Researcher: The target is a HicB-like antitoxin domain protein from the Patescibacteria group: MVISKPSQIKLSVSITKQGKRYVAYSPALDFVTSGRSETEARKRFAEGVLLFLEGLEEMGTTEEVLKSLGWERERKQWQPPKIVSHSSMSLRIPVAV

The starting binder is a nanobody, numbered sequentially along its chain: QVQLQESGGGLVQAGGSLRLSCAASGNTDRIFYMGWYRQAPGKEREFVAGIYGNITISADSVKGRFTISRDNAKNTVYLQMNSLKPEDTAVYYCAARRSVYDPYYWGQGTQVTVSS

Predicted starting complex, target first:
Amino acid sequence: MVISKPSQIKLSVSITKQGKRYVAYSPALDFVTSGRSETEARKRFAEGVLLFLEGLEEMGTTEEVLKSLGWERERKQWQPPKIVSHSSMSLRIPVAV
Amino acid sequence: QVQLQESGGGLVQAGGSLRLSCAASGNTDRIFYMGWYRQAPGKEREFVAGIYGNITISADSVKGRFTISRDNAKNTVYLQMNSLKPEDTAVYYCAARRSVYDPYYWGQGTQVTVSS
């Protein structure tokens, strides 16, 4: 059971358009959600995170699973892996002829 | 509305293997969680294994013996059950959940019986 409902964590989330769907991803959890809009994909991602964390507590597997994803417990609260940097790379791809 | 149909149960000797399947139909878009639960006679339903996106979780009692997997194209989740023991005898239920605000959807179950 969550003792403090308003606890917050900060997750890095990227959203890409894949065909007609918008796909949300965060490296902290290594899973994706999608929606028909960016707003829907973002909302479904938040709901998925909550469902996942609730499921871990219900199953008694929170520590094992979050540690394997690189989360750390600080003062009785789990924190996602720290984001060291976020950037893009320009790469020259060989052209298929 | 999501309908779940389990299959693959049956009678098997201890040490044997079975593979359960659960096909989802209906409003299957955006199913985030699928999992397996079991209930032995006179006992409460217990979690066996679940999959959240790519992340799989198993109960300690089956870790190393059971493997959950998912085919998103077929909206189907599988439970590969190896090294079966008589205590694995139960009705196995498939479950699915779309989001934290939706209810669990349940299949009708498939019987697994492991003889010694």
């Amino acid at each position: 059971m969550v003792i403090s409902k308003p606890s917050q964590i900060k997750l890095s989330v990227s959203i890409t358009k894949q065909g007609k769907r918008y796909v949300a991803y965060s490296p902290a959890l290594d899973f994706v959600t999608s929606g028909r809009s960016e707003t829907e994909a973002r909302k479904r991602f938040a709901e998925g995170v909550l469902l996942f964390l609730e499921g871990l507590e219900e199953m008694g597997t929170t520590e094992e699973v979050l540690k394997s994803l690189g989360w750390e417990r600080e003062r009785k609260q789990w924190q996602p892996p720290k984001i060291v940097s976020h950037s893009s790379m320009s790469l020259r791809i060989p052209v298929a002829v | 509305q999501v309908q779940l149909q389990e299959s693959g149960g049956g009678l098997v000797q201890a040490g044997g293997s079975l593979r359960l399947s659960c096909a989802a139909s209906g409003n299957t878009d955006r199913i985030f969680y699928m999992g397996w639960y079991r209930q032995a006679p006179g006992k409460e339903r217990e979690f066996v294994a679940g999959i959240y996106g790519n992340i799989t979780i198993s109960a300690d009692s089956v870790k190393g013996r059971f493997t959950i997997s998912r085919d998103n194209a077929k909206n189907t989740v599988y439970l590969q059950m190896n090294s079966l023991k008589p205590e694995d005898t139960a009705v196995y239920y498939c479950a699915a959940r779309r989001s934290v605000y939706d209810p669990y959807y349940w299949g009708q179950g498939t019987q697994v019986t492991v003889s010694s």

What does the site look like?

Modeller: It centres on a helical stretch of the target, where hydrophobic L50, L51, F52, L56 and M59 lie between charged residues such as R44, E47 and E58. A strand carrying D30, F31 and V32 runs alongside. All the structures and outcomes here are computed, with no binding measured.

Researcher: Taking the start as the running best, characterise the effect of R30F+I57A on binding.

Modeller: Unfavourable: predicted binding suffers. In CDR1, the binder's R30 forms a salt bridge with target E40, while I57 in CDR2 rests against target L56, T61 and V65. Phenylalanine has no charge and alanine little reach, so both contacts may be lost, though the mutant's pose is uncertain.

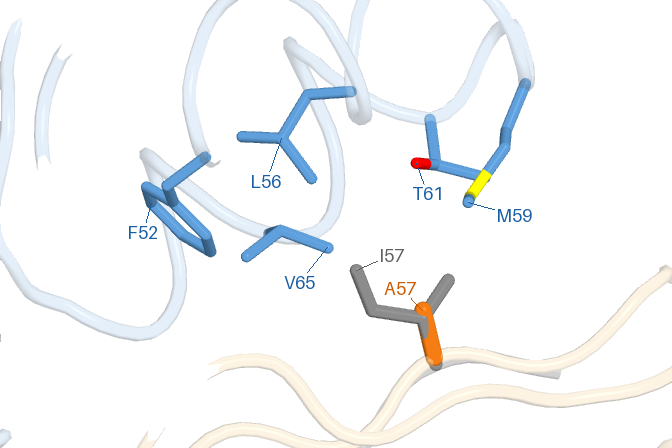
I57A, laid onto the earlier pose, with the old side chain gray, the new one orange, and target L56, T61 and V65 blue. These views use one predicted model apiece and draw its polar contacts as dashes; a bond that most other predictions lack is treated as absent in the text.

Researcher: Were the binder to carry N54H+R97Y+S99V, how would it fare?

Modeller: Likely worse than the running best. The binder's N54 hydrogen-bonds to the backbone of target D30, and in CDR3, R97 and S99 touch target L51 and E47. The bulkier histidine might disturb that bond, but no reliable pose emerges to show it.

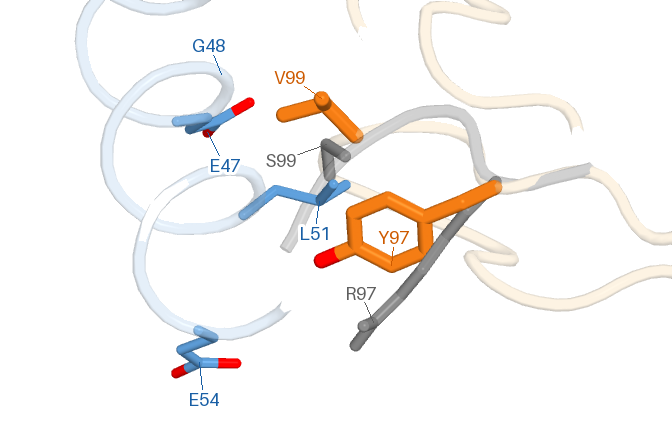
R97Y and S99V, laid onto the earlier pose, near target E47, L51 and E54.

Researcher: Would Y33F+Y52F+G53D be preferred over the running best?

Modeller: No, the running best is predicted to bind better. Both binder tyrosines contact target L51 and M59, and each loses only a hydroxyl. G53 has no stable contact, but aspartate could restrict the CDR2 backbone. With the placement unresolved, that remains a guess.

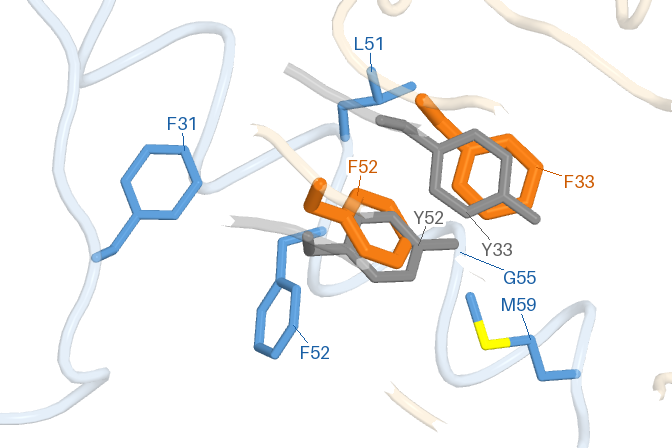
Y52F and Y33F near target L51, F52 and M59.

Researcher: Is Y33F+I55R a stronger binder than the running best?

Modeller: Yes, it is predicted to be stronger, and both changes carry forward. In CDR2, R55 keeps isoleucine's contacts with target F31 and F52, adding a salt bridge to target D30 and a hydrogen bond to target L29's backbone. Arginine suits such a spot, with a hydrocarbon stem for the rings and a charged tip for the acid. The binder's F33 only grazes target L51, and its I57 shifts from target V65 toward G55 and M59. R55 is the plausible contributor, though it isn't tested alone.

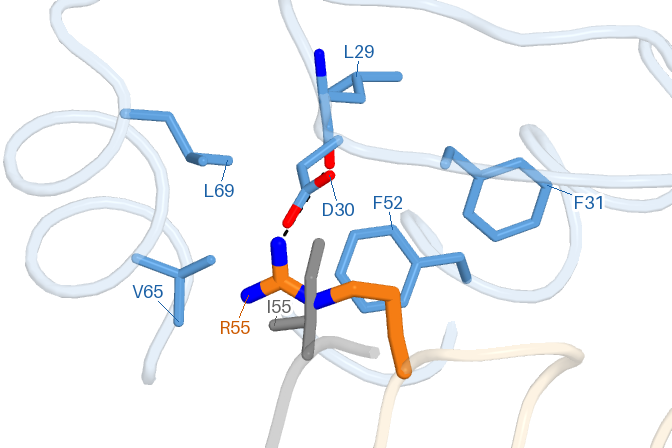
I55R beside target L29, D30, F31 and F52.

Researcher: Quick question: does Y52F+A59V make it bind better?

Modeller: No, it is expected to bind worse. In CDR2, Y52 lies against target L51 and F52, and A59 against target M59. A branched valine may crowd the methionine, but the mutant cannot be placed reliably.

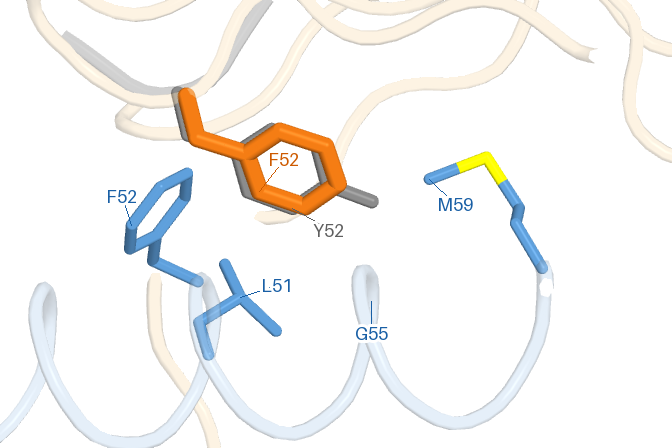
Y52F beside target L51, F52 and M59.

Researcher: What does F32Y+G53P+Y101N do to binding?

Modeller: It greatly weakens predicted binding, leaving no dependable pose. The binder's F32 sits among target F31, T33, G48 and L51, where an added hydroxyl may not fit. Proline stiffens the backbone where G53 brushes target V32, and asparagine replaces the Y101 ring touching target E47. Any of these could be responsible.

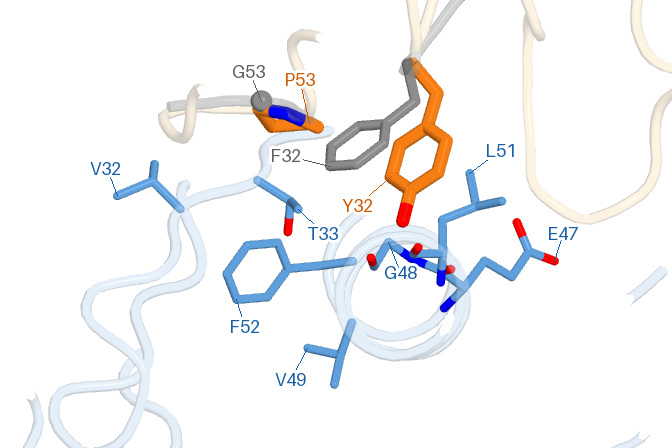
F32Y and G53P, laid onto the earlier pose, near target V32, T33, G48 and L51.

Researcher: How would you characterise R30L+A59V?

Modeller: Unfavourable: modelled binding drops, and the pose is doubtful. Leucine removes the binder's salt bridge to target E40, though also a positive charge near target K43 and R44. A59V again adds bulk beside target M59, but never appears alone, so its share is unknown.

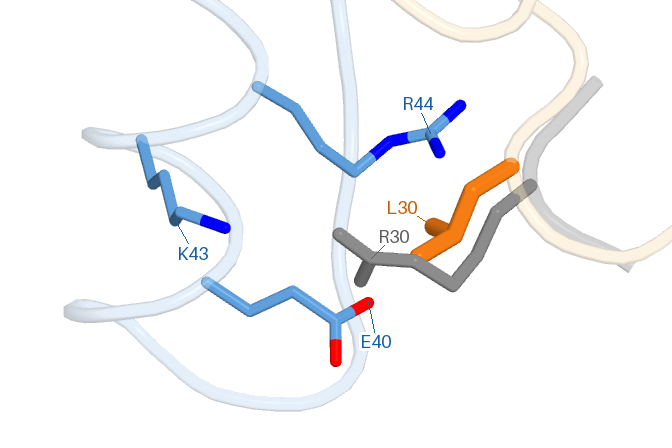
R30L near target E40, K43 and R44.

Researcher: And how would a binder with Y52F+S99E fare?

Modeller: Likely on par with the running best, which stays. The pose differs, however. The binder's new F52 meets target F52, V65 and L69, leaving L51, and E99 loses serine's contact with target E47. Repulsion between the glutamates may encourage the move, with the ring finding another hydrophobic patch.

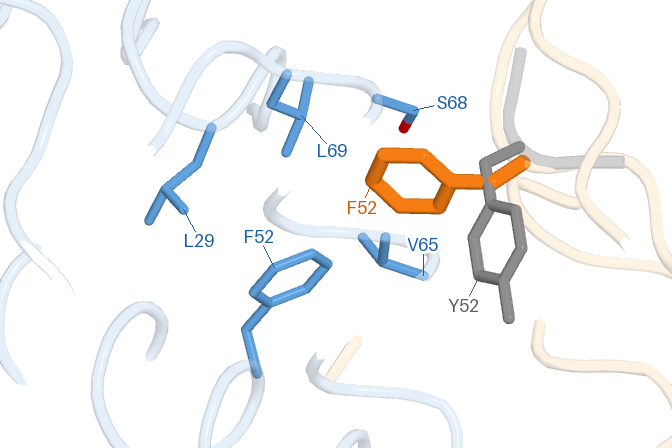
Y52F, with the old binder laid onto the new pose, near target F52, V65 and L69.

Researcher: Would S99H+V100D+Y101R be preferred?

Modeller: No, the predictions strongly favour the running best, and give this mutant no trustworthy pose. In CDR3, S99 and Y101 touch target E47, while V100 covers target L50 and L51. Burying aspartate against leucines would be costly, which may contribute.

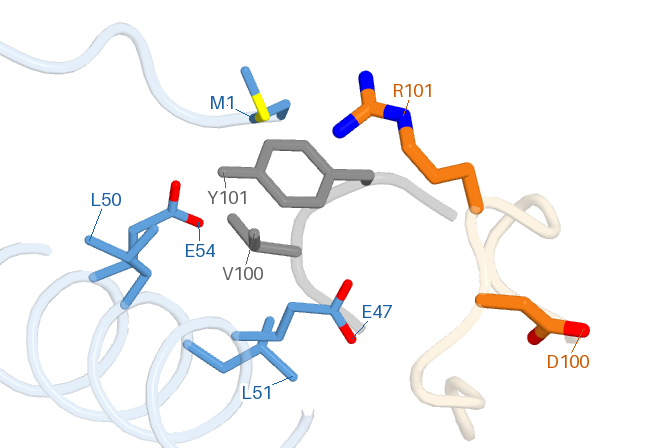
V100D and Y101R, laid onto the earlier pose, near target E47, L50 and L51.

Researcher: Is R30Q+Y52V+S99Y stronger?

Modeller: No, it is predicted to be much weaker. The binder gives up its charge beside target E40 and its ring against target L51 and F52, and gains bulk beside target E47. Valine probably cannot fill the ring's space, though the resulting arrangement is uncertain.

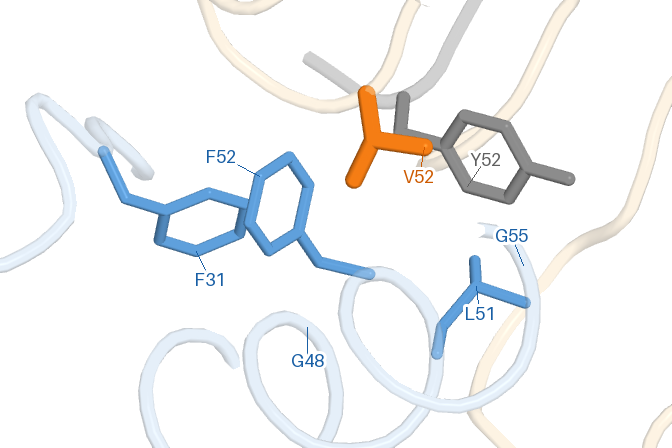
Y52V near target F31, L51 and F52.

Researcher: Does N54I+I57R improve binding?

Modeller: No, computed binding is far worse, without a settled pose. The binder's N54 hydrogen-bonds to the backbone of target D30 and V32, which isoleucine's side chain cannot do. Arginine at 57 brings charge to a patch formed by target F52, G55, L56 and M59. Both look like chemical mismatches.

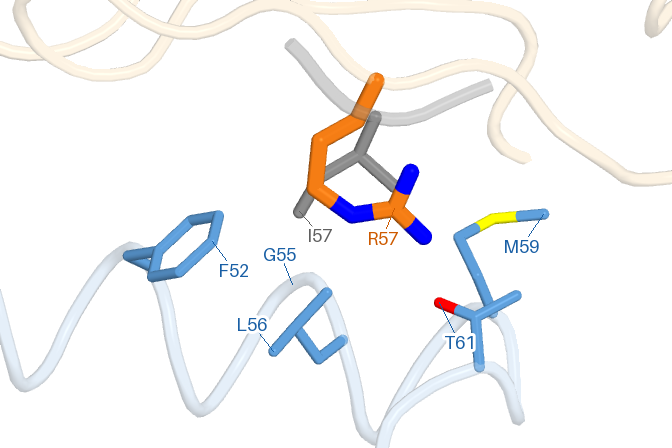
I57R, laid onto the earlier pose, near target F52, L56 and M59.

Researcher: What does G53A+V100A do?

Modeller: It sharply weakens predicted binding. Alanine adds a methyl where the binder's G53 skims target V32, and trims V100's coverage of target L50 and L51. Crowding or lost packing could explain it, but the pose is too uncertain to say.

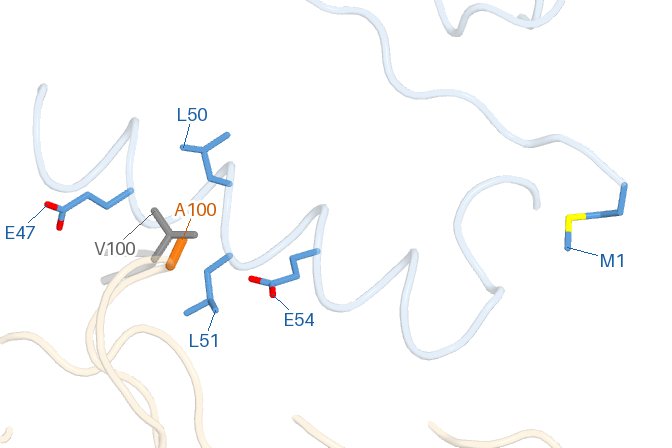
V100A near target L50 and L51.

Researcher: Characterise the effect of I57S+V100I.

Modeller: Very unfavourable: predicted binding suffers badly, and the placement is unreliable. Small, polar serine probably leaves the patch around target L56 and M59 uncovered. Isoleucine at binder position 100 remains hydrophobic beside target L50 and L51, but its own effect is unknown.

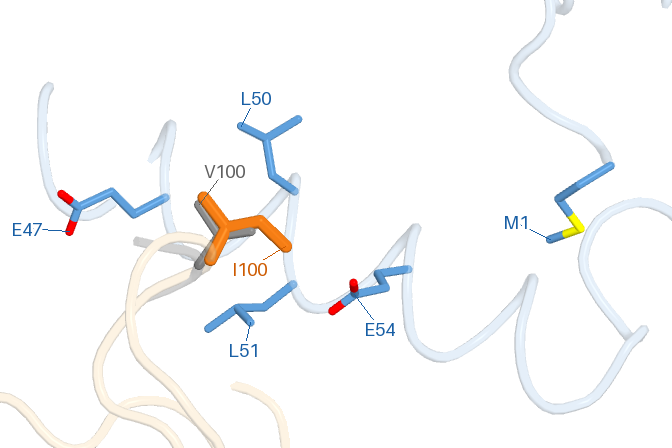
V100I near target L50, L51 and E54.

Researcher: How would the binder fare with A59Y+S99P?

Modeller: Likely far worse. Tyrosine needs much more room than the binder's A59 occupies beside target M59, and proline could bend CDR3 where S99 meets target E47. No convincing pose separates these possibilities.

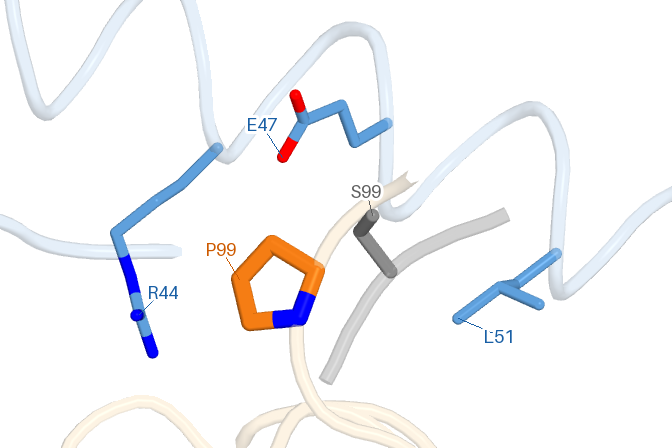
S99P, laid onto the earlier pose, near target R44, E47 and L51.

Researcher: Would R30S+Y52F+Y101R be preferred?

Modeller: No, the running best is expected to bind far better. The binder loses its salt bridge to target E40 and a hydroxyl near target L51 and F52. Arginine at 101 might seem suited to target E47, but no firm pose supports that pairing, and the cause is unclear.

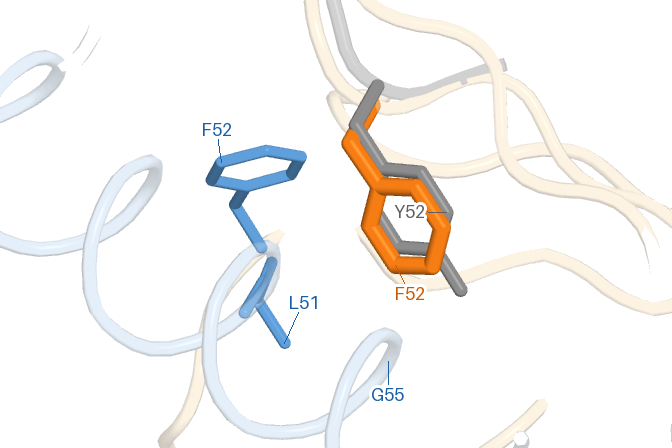
Y52F beside target L51, F52 and G55.

Researcher: Is V100Y+Y101E stronger than the running best?

Modeller: No, it is modelled as weaker. The binder's Y100 keeps target L50 and L51 and also reaches E47, but E101 and S99 both lose contact with that target glutamate. The larger ring may displace its neighbours, or the new acid may be repelled.

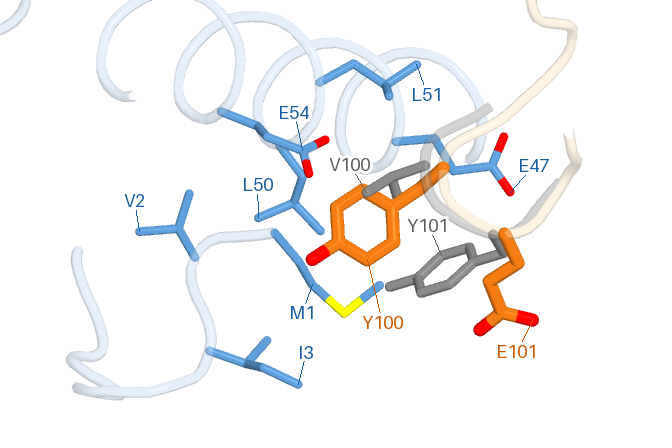
V100Y and Y101E near target E47, L50 and L51.

Researcher: Does F32N+D102S make it bind better?

Modeller: Yes, predicted binding goes up greatly, and this becomes the running best. In CDR1, N32 gives up the ring's contacts with target F31, T33 and L51, stays against G48, and hydrogen-bonds to target R44 and E47. An amide both accepts and donates hydrogen bonds, so it suits these oppositely charged neighbours.

The binder's I31 backbone also bonds to target R44, its R30 moves away from that like charge, and its V100 reaches target E54. Position 102 in CDR3 has no lasting contact before or after, which suggests N32 matters more, although S102 could act indirectly.

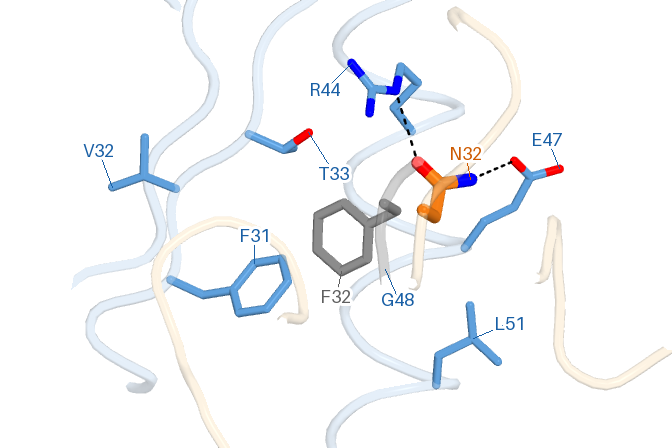
F32N near target R44, E47, G48 and L51.

Researcher: What does R30W+T56I+Y101D do to binding?

Modeller: It strengthens predicted binding, and all three changes are kept. By now, none of these binder positions, one in each CDR, holds a steady target contact, and neither do the replacements. The binder's Y52 even loses a contact with target F31. The contacts don't explain this gain.

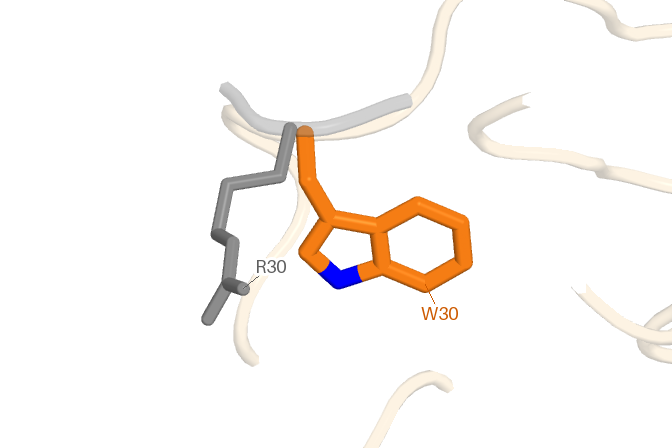
R30W, with no target residue close enough to be drawn.

Researcher: Characterise the effect of N32D+Y52S+I57L.

Modeller: Strongly unfavourable: predicted binding falls a long way. The binder's D32 forms a salt bridge with target R44 but sits near the like charge of E47. Its D29 and I31 lose their backbone bonds to target R44, and D29 its salt bridge to target R36. S52 bonds to target G48's backbone but abandons L51, while L57 keeps isoleucine's contacts. The disrupted CDR1 network and missing ring are plausible causes, despite new contacts from binder F33 and Y37.

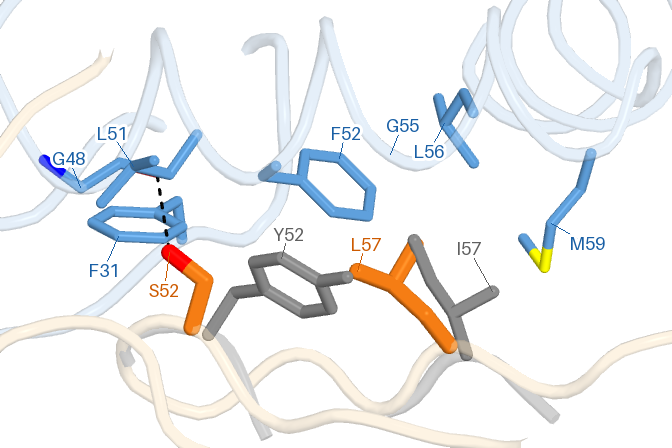
I57L and Y52S near target G48, L51, F52, L56 and M59.

Researcher: Which design is best overall?

Modeller: The one carrying R30W+F32N+Y33F+I55R+T56I+Y101D+D102S. It is predicted to bind far better than the start, with a confidently modelled interface. Its sequence is: QVQLQESGGGLVQAGGSLRLSCAASGNTDWINFMGWYRQAPGKEREFVAGIYGNRIISADSVKGRFTISRDNAKNTVYLQMNSLKPEDTAVYYCAARRSVDSPYYWGQGTQVTVSS

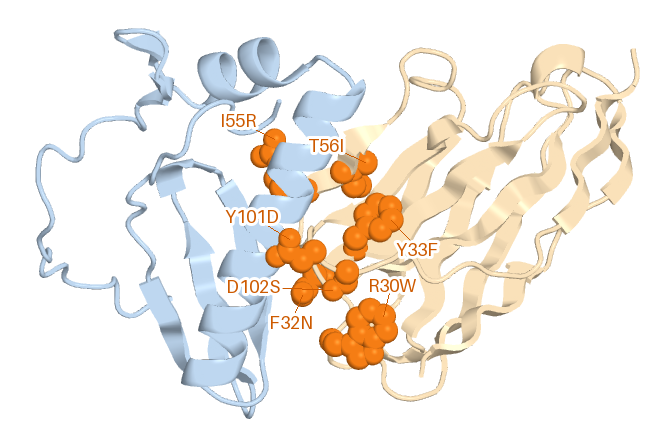
The whole final complex, with the target pale blue, the binder pale orange and side chains that differ from the start as orange spheres.

Researcher: So what does this target want from a binder?

Modeller: The predictions favour a hydrophobic centre with well-matched polar edges. At the centre, the binder has an aromatic ring at 52 against target L51 and F52, an aliphatic chain at 57 against target L56 and M59, and valine at 100 over target L50 and L51. Framework F47 also meets target M59.

Along the target's strand, they favour asparagine at binder position 54 for backbone hydrogen bonds and arginine at 55 for target D30. On the charged helix face, they favour a neutral amide at binder position 32 between target R44 and E47. The binder's D29, R97 and R98 pair with target R36, E54 and E47 respectively.

Mutants that shrink binder positions 52 or 57, put charge at 32, 57 or 100, replace G53, or enlarge A59 all fare worse in the predictions. Since changes always come in groups, treat these as patterns to avoid rather than proven single-residue effects.